Researcher: The target is a Rieske [2Fe-2S] domain-containing protein from the Terrabacteria group: MGKHIIGPVGQFSDGTVKIVDLEGKSVGIVCTGGKFYALRNLCPHQGGPACGGIFPTLKAAIQANGRIVEYNDYEEPVVSCPWHGWEFDVKTGECLADRTRRIAVYDATIENDSVIVTIP

The starting binder is this nanobody: QVQLVESGGGLVRTGGSLRLSCAASGSILSGLVTKWYRQAPGLQREWIATILPTGRTAYASSVEGRFTGSRENEETVYLYLNNLEPEDTAVYYCEVLVGEEQESYWGQGTQVTVSS

Where do they meet?

Modeller: Numbering sequentially along each chain, the binder's CDR2 covers the target's Phe55, on a strand, and Pro82, in a loop. CDR3 reaches the target's Ile19, Pro49 and Trp83, while the framework lies against its Gly15 and Thr16. All structures and changes in binding discussed here are computed, and none is confirmed by measurement.

Researcher: Take Pro53Gln in the binder's CDR2. The proline rests against the target's Pro82.

Modeller: Predicted binding is stronger, so this variant becomes the incumbent, the best design so far. Gln53 only grazes the target's Pro82 and Trp83, but the binder's Lys35 gains a hydrogen bond to the backbone of the target's Val17. Removing the rigid proline may let the binder settle differently.

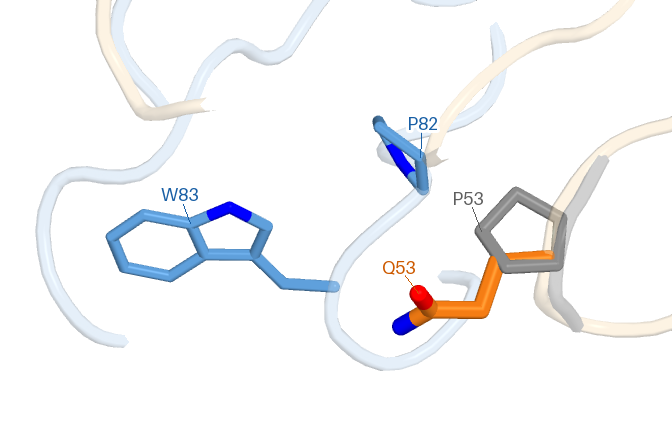
Pro53Gln beside the target's Pro82 and Trp83, with the old side chain gray, the new one orange and target residues blue. These views use one predicted model apiece and draw its polar contacts as dashes; the text goes by what most predictions agree on, which may be fewer bonds.

Researcher: What about Ala58Asn, also in CDR2? The alanine touches the target's Phe55.

Modeller: It is expected to help and is carried forward. Asn58 keeps that contact and hydrogen-bonds to the backbone of the target's Ile54. The binder's Gln53 now also lies against the target's Pro82 and bonds to its backbone. A short amide seems well suited to reaching an exposed strand backbone.

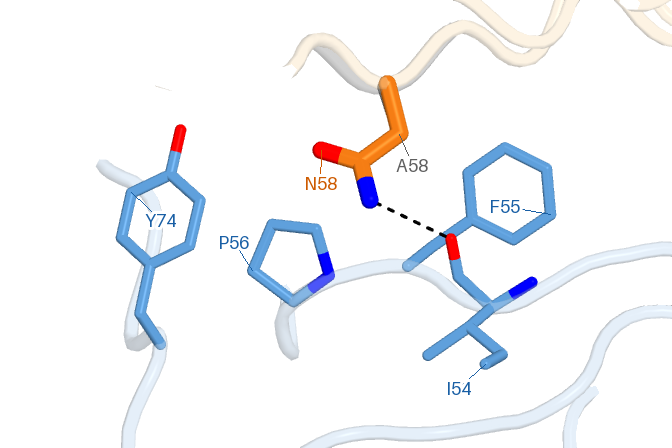
Ala58Asn with the target's Ile54, Phe55, Pro56 and Tyr74.

Researcher: Then Asn58Leu, replacing the amide that contacts the target's Ile54 and Phe55?

Modeller: That scores far below the incumbent, and no reliable binding arrangement emerges. Leucine cannot form the side-chain hydrogen bond, but neither could the original alanine, so its extra nonpolar bulk is the likelier problem.

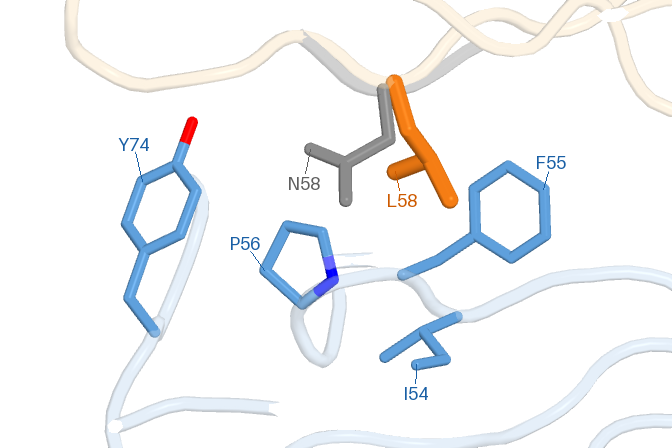
Asn58Leu overlaid on the incumbent's pose, near the target's Ile54 and Phe55.

Researcher: Consider Thr54Ser+Arg56Lys in CDR2. Thr54 touches the target's Pro82. Arg56 lies on the target's Phe55, hydrogen-bonds to its Pro56 backbone and forms a salt bridge with its Glu87.

Modeller: Predicted binding is much weaker, with the binder's position left uncertain. Lysine keeps the charge but lacks arginine's flat guanidinium group, which can serve several partners at once. Serine gives up a methyl group. Either loss could be responsible.

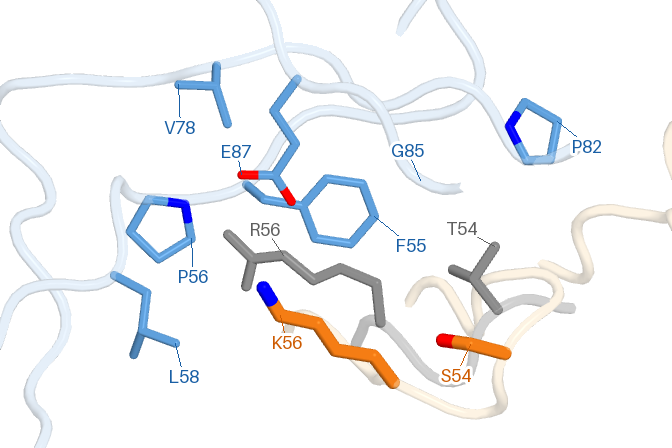
Thr54Ser+Arg56Lys overlaid on the incumbent's pose, near the target's Phe55, Pro82 and Glu87.

Researcher: And Leu52Met+Asn58Leu? The binder's Leu52, in CDR2, sits among the target's Gly52, Phe55, Ser80 and Pro82, while Asn58 bonds to the target's Ile54.

Modeller: The pair is expected to hurt badly, and it yields no trustworthy complex. Asn58Leu does as much alone, so we learn little about the methionine.

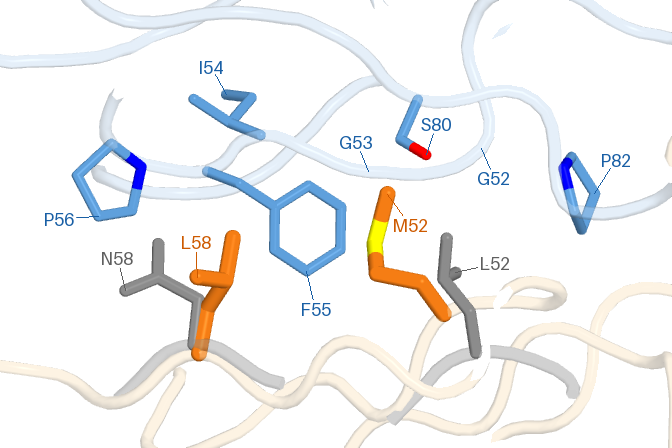
Leu52Met+Asn58Leu overlaid on the incumbent's pose, near the target's Ile54, Phe55 and Pro82.

Researcher: How does Asn58Arg fare, in place of the asparagine at the target's Ile54 and Phe55?

Modeller: It scores far below the incumbent, without a dependable placement. Arginine can donate hydrogen bonds, but it is probably too long for a backbone this close.

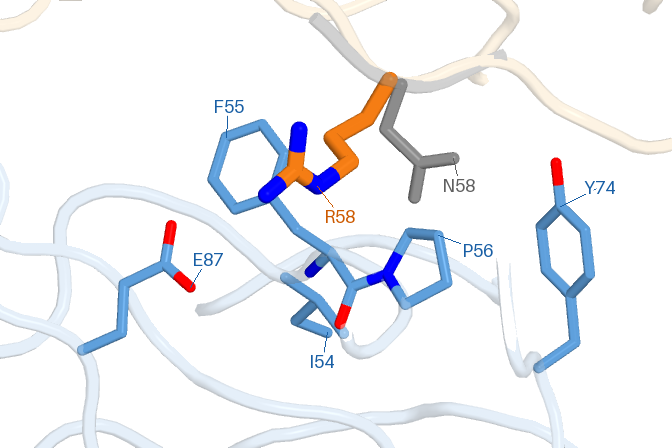
Asn58Arg overlaid on the incumbent's pose, near the target's Ile54, Phe55 and Glu87.

Researcher: Asn58Trp puts an aromatic ring where the asparagine meets the target's Ile54 and Phe55. What follows?

Modeller: Much weaker predicted binding, and no convincing pose. An indole could in principle stack with phenylalanine, but three chemically different, larger replacements now share this result, which suggests limited room.

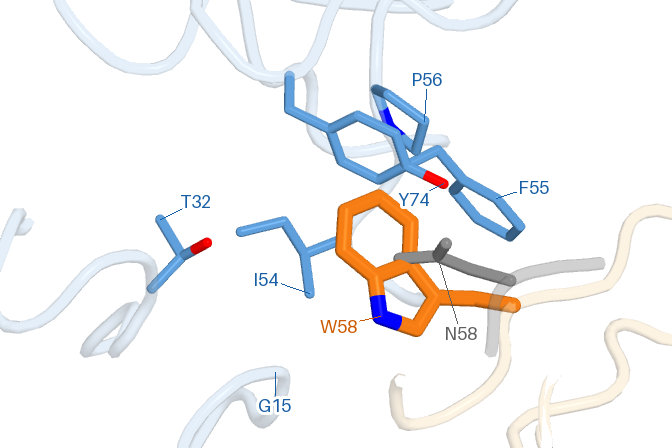
Asn58Trp with the target's Ile54, Phe55, Pro56 and Tyr74.

Researcher: In CDR1 there is Val33Thr+Lys35Thr. Val33 touches the target's Gly52 and Pro82, and Lys35 bonds to the backbone of the target's Val17.

Modeller: Together they are expected to hurt greatly, leaving the docking unresolved. One threonine puts a hydroxyl into a nonpolar contact, and the other is probably too short to reach the backbone. Their effects cannot be separated.

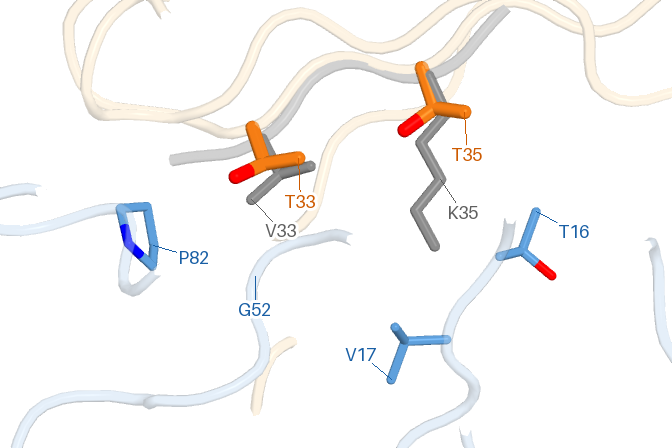
Val33Thr+Lys35Thr overlaid on the incumbent's pose, near the target's Val17, Gly52 and Pro82.

Researcher: What of Leu52Arg+Glu100Tyr? Leu52 lies between the target's Phe55 and Pro82, and Glu100, in CDR3, rests on the target's Trp83.

Modeller: This variant scores far below the incumbent and has no credible pose. Burying a long, charged arginine in that spot could be costly, though the tyrosine may contribute too.

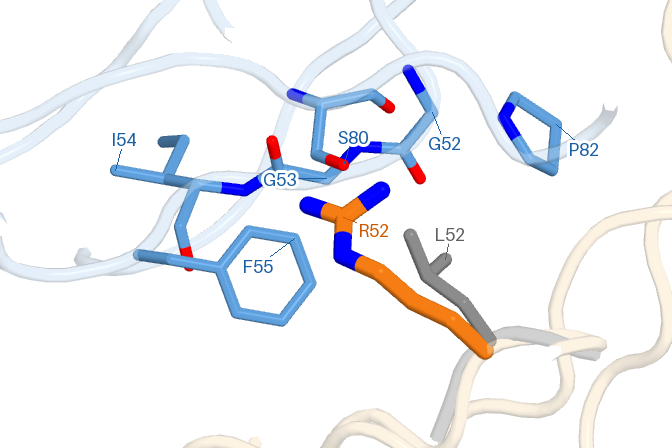
Leu52Arg overlaid on the incumbent's pose, near the target's Phe55, Ser80 and Pro82.

Researcher: And Leu52Tyr alone, replacing the leucine among the target's Gly52, Phe55, Ser80 and Pro82?

Modeller: Predicted binding is far weaker, and the binder finds no definite position. With target residues on several sides, a large rigid ring probably does not fit.

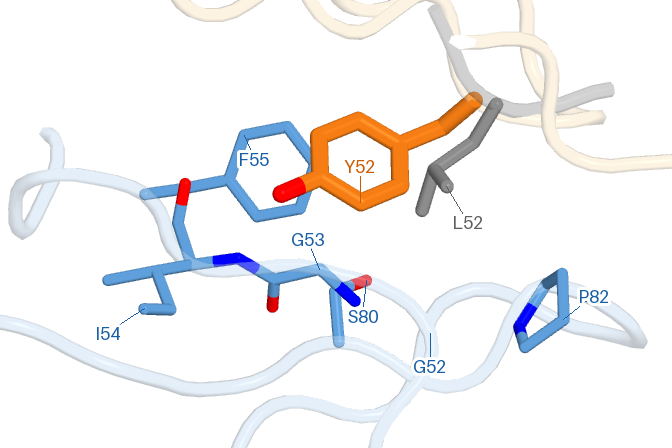
Leu52Tyr overlaid on the incumbent's pose, near the target's Gly52, Phe55, Ser80 and Pro82.

Researcher: Arg56Trp exchanges the arginine that engages the target's Phe55, Pro56 and Glu87. How does it compare?

Modeller: It is expected to hurt severely, with no reliable complex to inspect. Tryptophan offers a flat face but cannot form the salt bridge. As a single edit, it shows that the prediction is sensitive to this position itself.

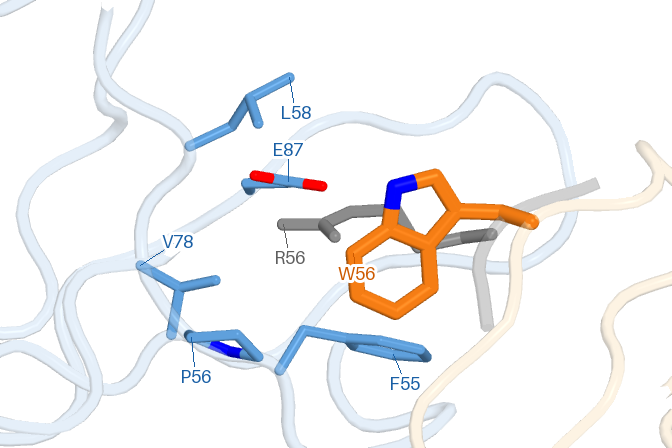
Arg56Trp overlaid on the incumbent's pose, near the target's Phe55, Pro56 and Glu87.

Researcher: What does Val33Asn do, given that the valine touches the target's Gly52 and Pro82?

Modeller: It scores far below the incumbent, and the arrangement becomes uncertain. An amide probably sits poorly against those surfaces without a hydrogen-bond partner. That would also fit the earlier variant carrying threonine here.

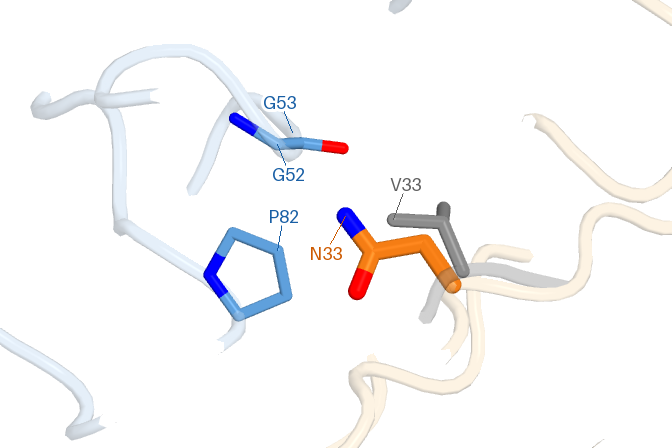
Val33Asn overlaid on the incumbent's pose, near the target's Gly52, Gly53 and Pro82.

Researcher: Now Gly31Ser+Arg56Gln. Gly31, in CDR1, has no lasting target contact, while Arg56 reaches the target's Phe55, Pro56 and Glu87.

Modeller: Predicted binding is much weaker, with no settled pose. Glutamine is shorter and uncharged, so losing the arginine is the natural suspect, although the serine is not tested separately.

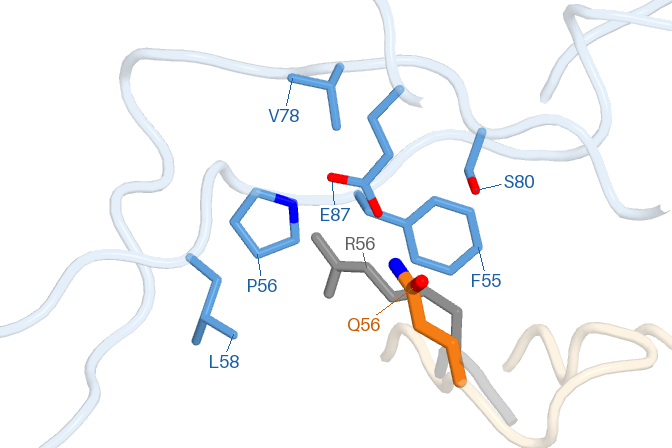
Arg56Gln overlaid on the incumbent's pose, near the target's Phe55, Pro56 and Glu87.

Researcher: And Arg56Phe+Asn58Asp? Both old residues touch the target's Phe55, and they bond to the backbone of its Pro56 and Ile54 respectively.

Modeller: The combination is expected to hurt heavily and gives no dependable structure. Phenylalanine cannot pair with the target's Glu87, and aspartate trades a hydrogen-bond donor for a negative charge. Either might suffice.

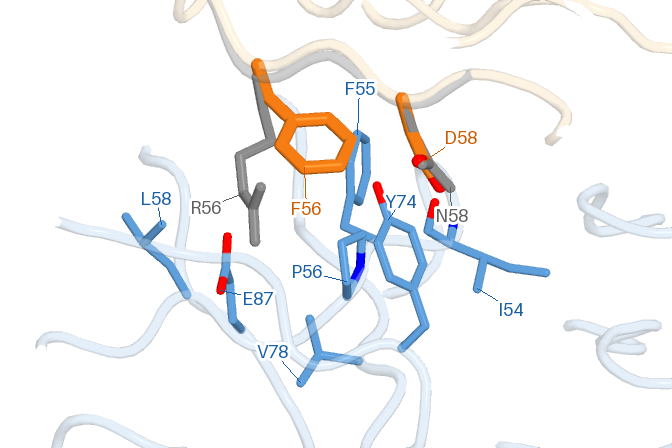
Arg56Phe+Asn58Asp overlaid on the incumbent's pose, near the target's Ile54, Phe55 and Glu87.

Researcher: Take Gly31Ile+Asn58Ala. The glycine makes no steady contact, and the asparagine meets the target's Ile54 and Phe55.

Modeller: It scores about level with the incumbent, which stays. Ile31 makes no steady contact either. Ala58 touches the target's Phe55 without the hydrogen bond, while the binder's Gln53 and Gln102 lose their packing against the target's Pro82 and Ile19 respectively. The contacts do not explain the tie, given asparagine's earlier advantage. Still, a small residue is evidently tolerated at position 58.

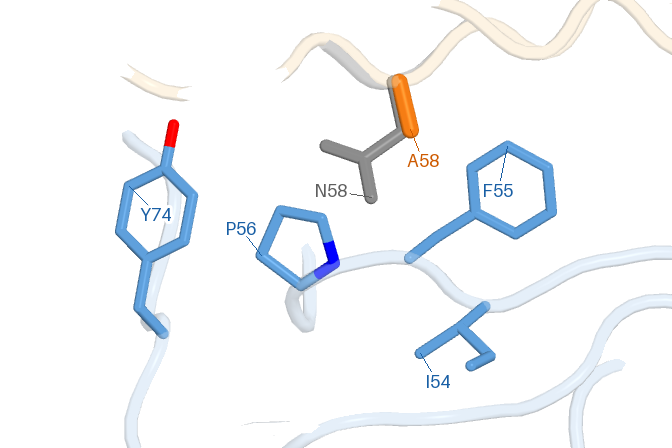
Asn58Ala with the target's Ile54, Phe55, Pro56 and Tyr74.

Researcher: What about Leu32Pro+Thr50Val? Leu32, in CDR1, brushes the target's Pro82 and Trp83, and Thr50, in CDR2, just reaches the target's Phe55.

Modeller: Predicted binding is weaker. Val50 packs against the target's Phe55, but Pro32 has no persistent contact. Proline may distort CDR1 beside the sensitive Val33, though neither edit is isolated.

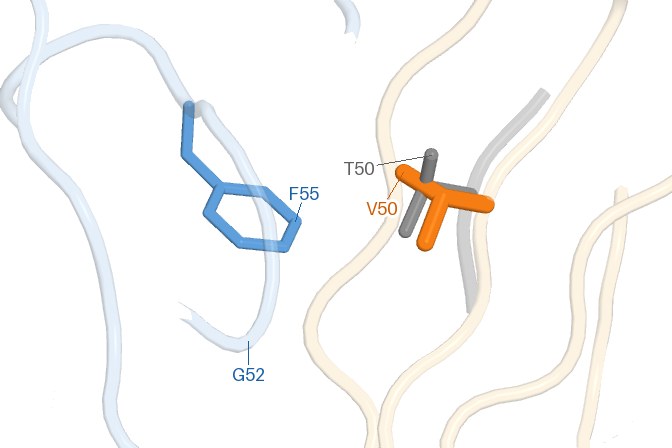
Thr50Val with the target's Gly52 and Phe55.

Researcher: Consider Asn58Gly+Gln102Leu. Asn58 contacts the target's Ile54 and Phe55. Gln102, in CDR3, lies against the target's Ile19 and Pro49 and hydrogen-bonds to its Asn41.

Modeller: Predicted binding is essentially unchanged, so the incumbent stays. Gly58 hardly reaches the target's Phe55. Leu102 loses the hydrogen bond but keeps both nonpolar neighbours, which suit its chemistry. The edits may each be neutral, or they may offset one another.

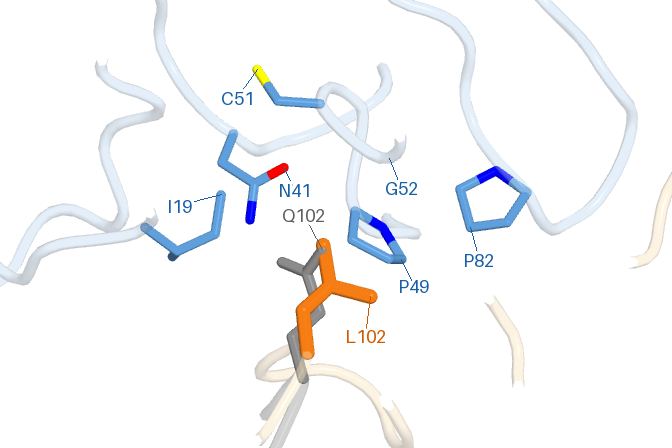
Gln102Leu with the target's Ile19, Asn41 and Pro49.

Researcher: And Leu52Gln+Gln102Leu? Leu52 touches the target's Gly52, Phe55, Ser80 and Pro82, and Gln102 its Ile19, Pro49 and Asn41.

Modeller: This scores above the incumbent and replaces it, with both edits kept. Gln52 gives up the target's Gly52 but still packs against its Phe55, Ser80 and Pro82, adding a hydrogen bond to Ser80. Leu102 stays on the target's Ile19 and Pro49, and the binder's Thr50 now rests on the target's Phe55. Glutamine plausibly fits because it is slim, neutral and has a polar partner, but the credit belongs to the pair.

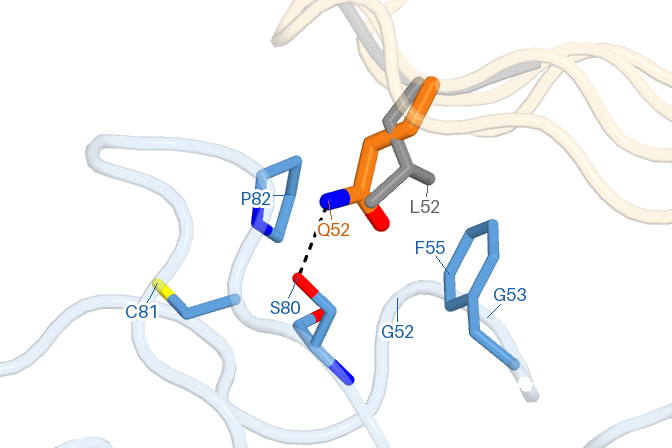
Leu52Gln with the target's Gly52, Phe55, Ser80 and Pro82.

Researcher: How about Thr57Ala+Leu102Arg? Thr57, in CDR2, skims the target's Phe55, and Leu102 lies on the target's Ile19 and Pro49.

Modeller: They are expected to hurt greatly, and no reliable pose remains. A patch that accepts glutamine or leucine may reject a long, charged residue. Alanine could also unsettle the backbone between the binder's Arg56 and Asn58.

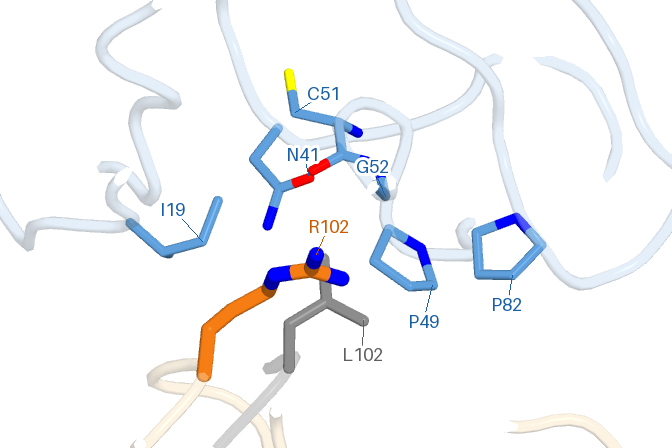
Leu102Arg overlaid on the incumbent's pose, near the target's Ile19, Asn41 and Pro49.

Researcher: Which design is best overall?

Modeller: The one carrying Leu52Gln+Pro53Gln+Ala58Asn+Gln102Leu: QVQLVESGGGLVRTGGSLRLSCAASGSILSGLVTKWYRQAPGLQREWIATIQQTGRTNYASSVEGRFTGSRENEETVYLYLNNLEPEDTAVYYCEVLVGEELESYWGQGTQVTVSS

Its predicted binding is much stronger than the starting design's, although the modelled interface is only moderately certain.

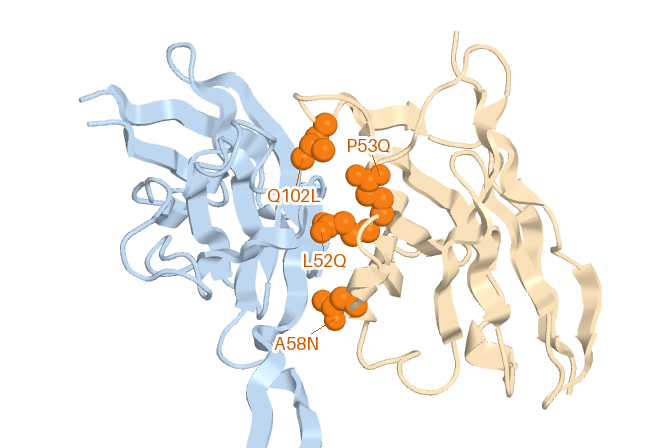
The final complex, with the target pale blue, the binder pale orange and side chains that differ from the start as orange spheres.

Researcher: So what does this target want from a binder?

Modeller: The predictions favor close-fitting side chains around the target's Phe55 and Pro82, with hydrogen bonds to nearby backbone. On the binder, they favor arginine at 56, which combines packing with a salt bridge to the target's Glu87, and nonpolar valine at 33. Position 58 should stay small, preferably asparagine. Glutamine suits 53, and glutamine at 52, bonding to the target's Ser80, works together with leucine at 102 on the target's Ile19 and Pro49.

The binder's Lys35, Thr54 and Glu100 are worth keeping, though they change only alongside other edits. Its framework residues Tyr37, Gln44, Trp47 and Glu64 also contact the target but are untested.

The predictions argue against bulk at binder positions 52 and 58, a polar residue at 33 and replacing Arg56. More tentatively, they also disfavor proline at 32 and arginine at 102.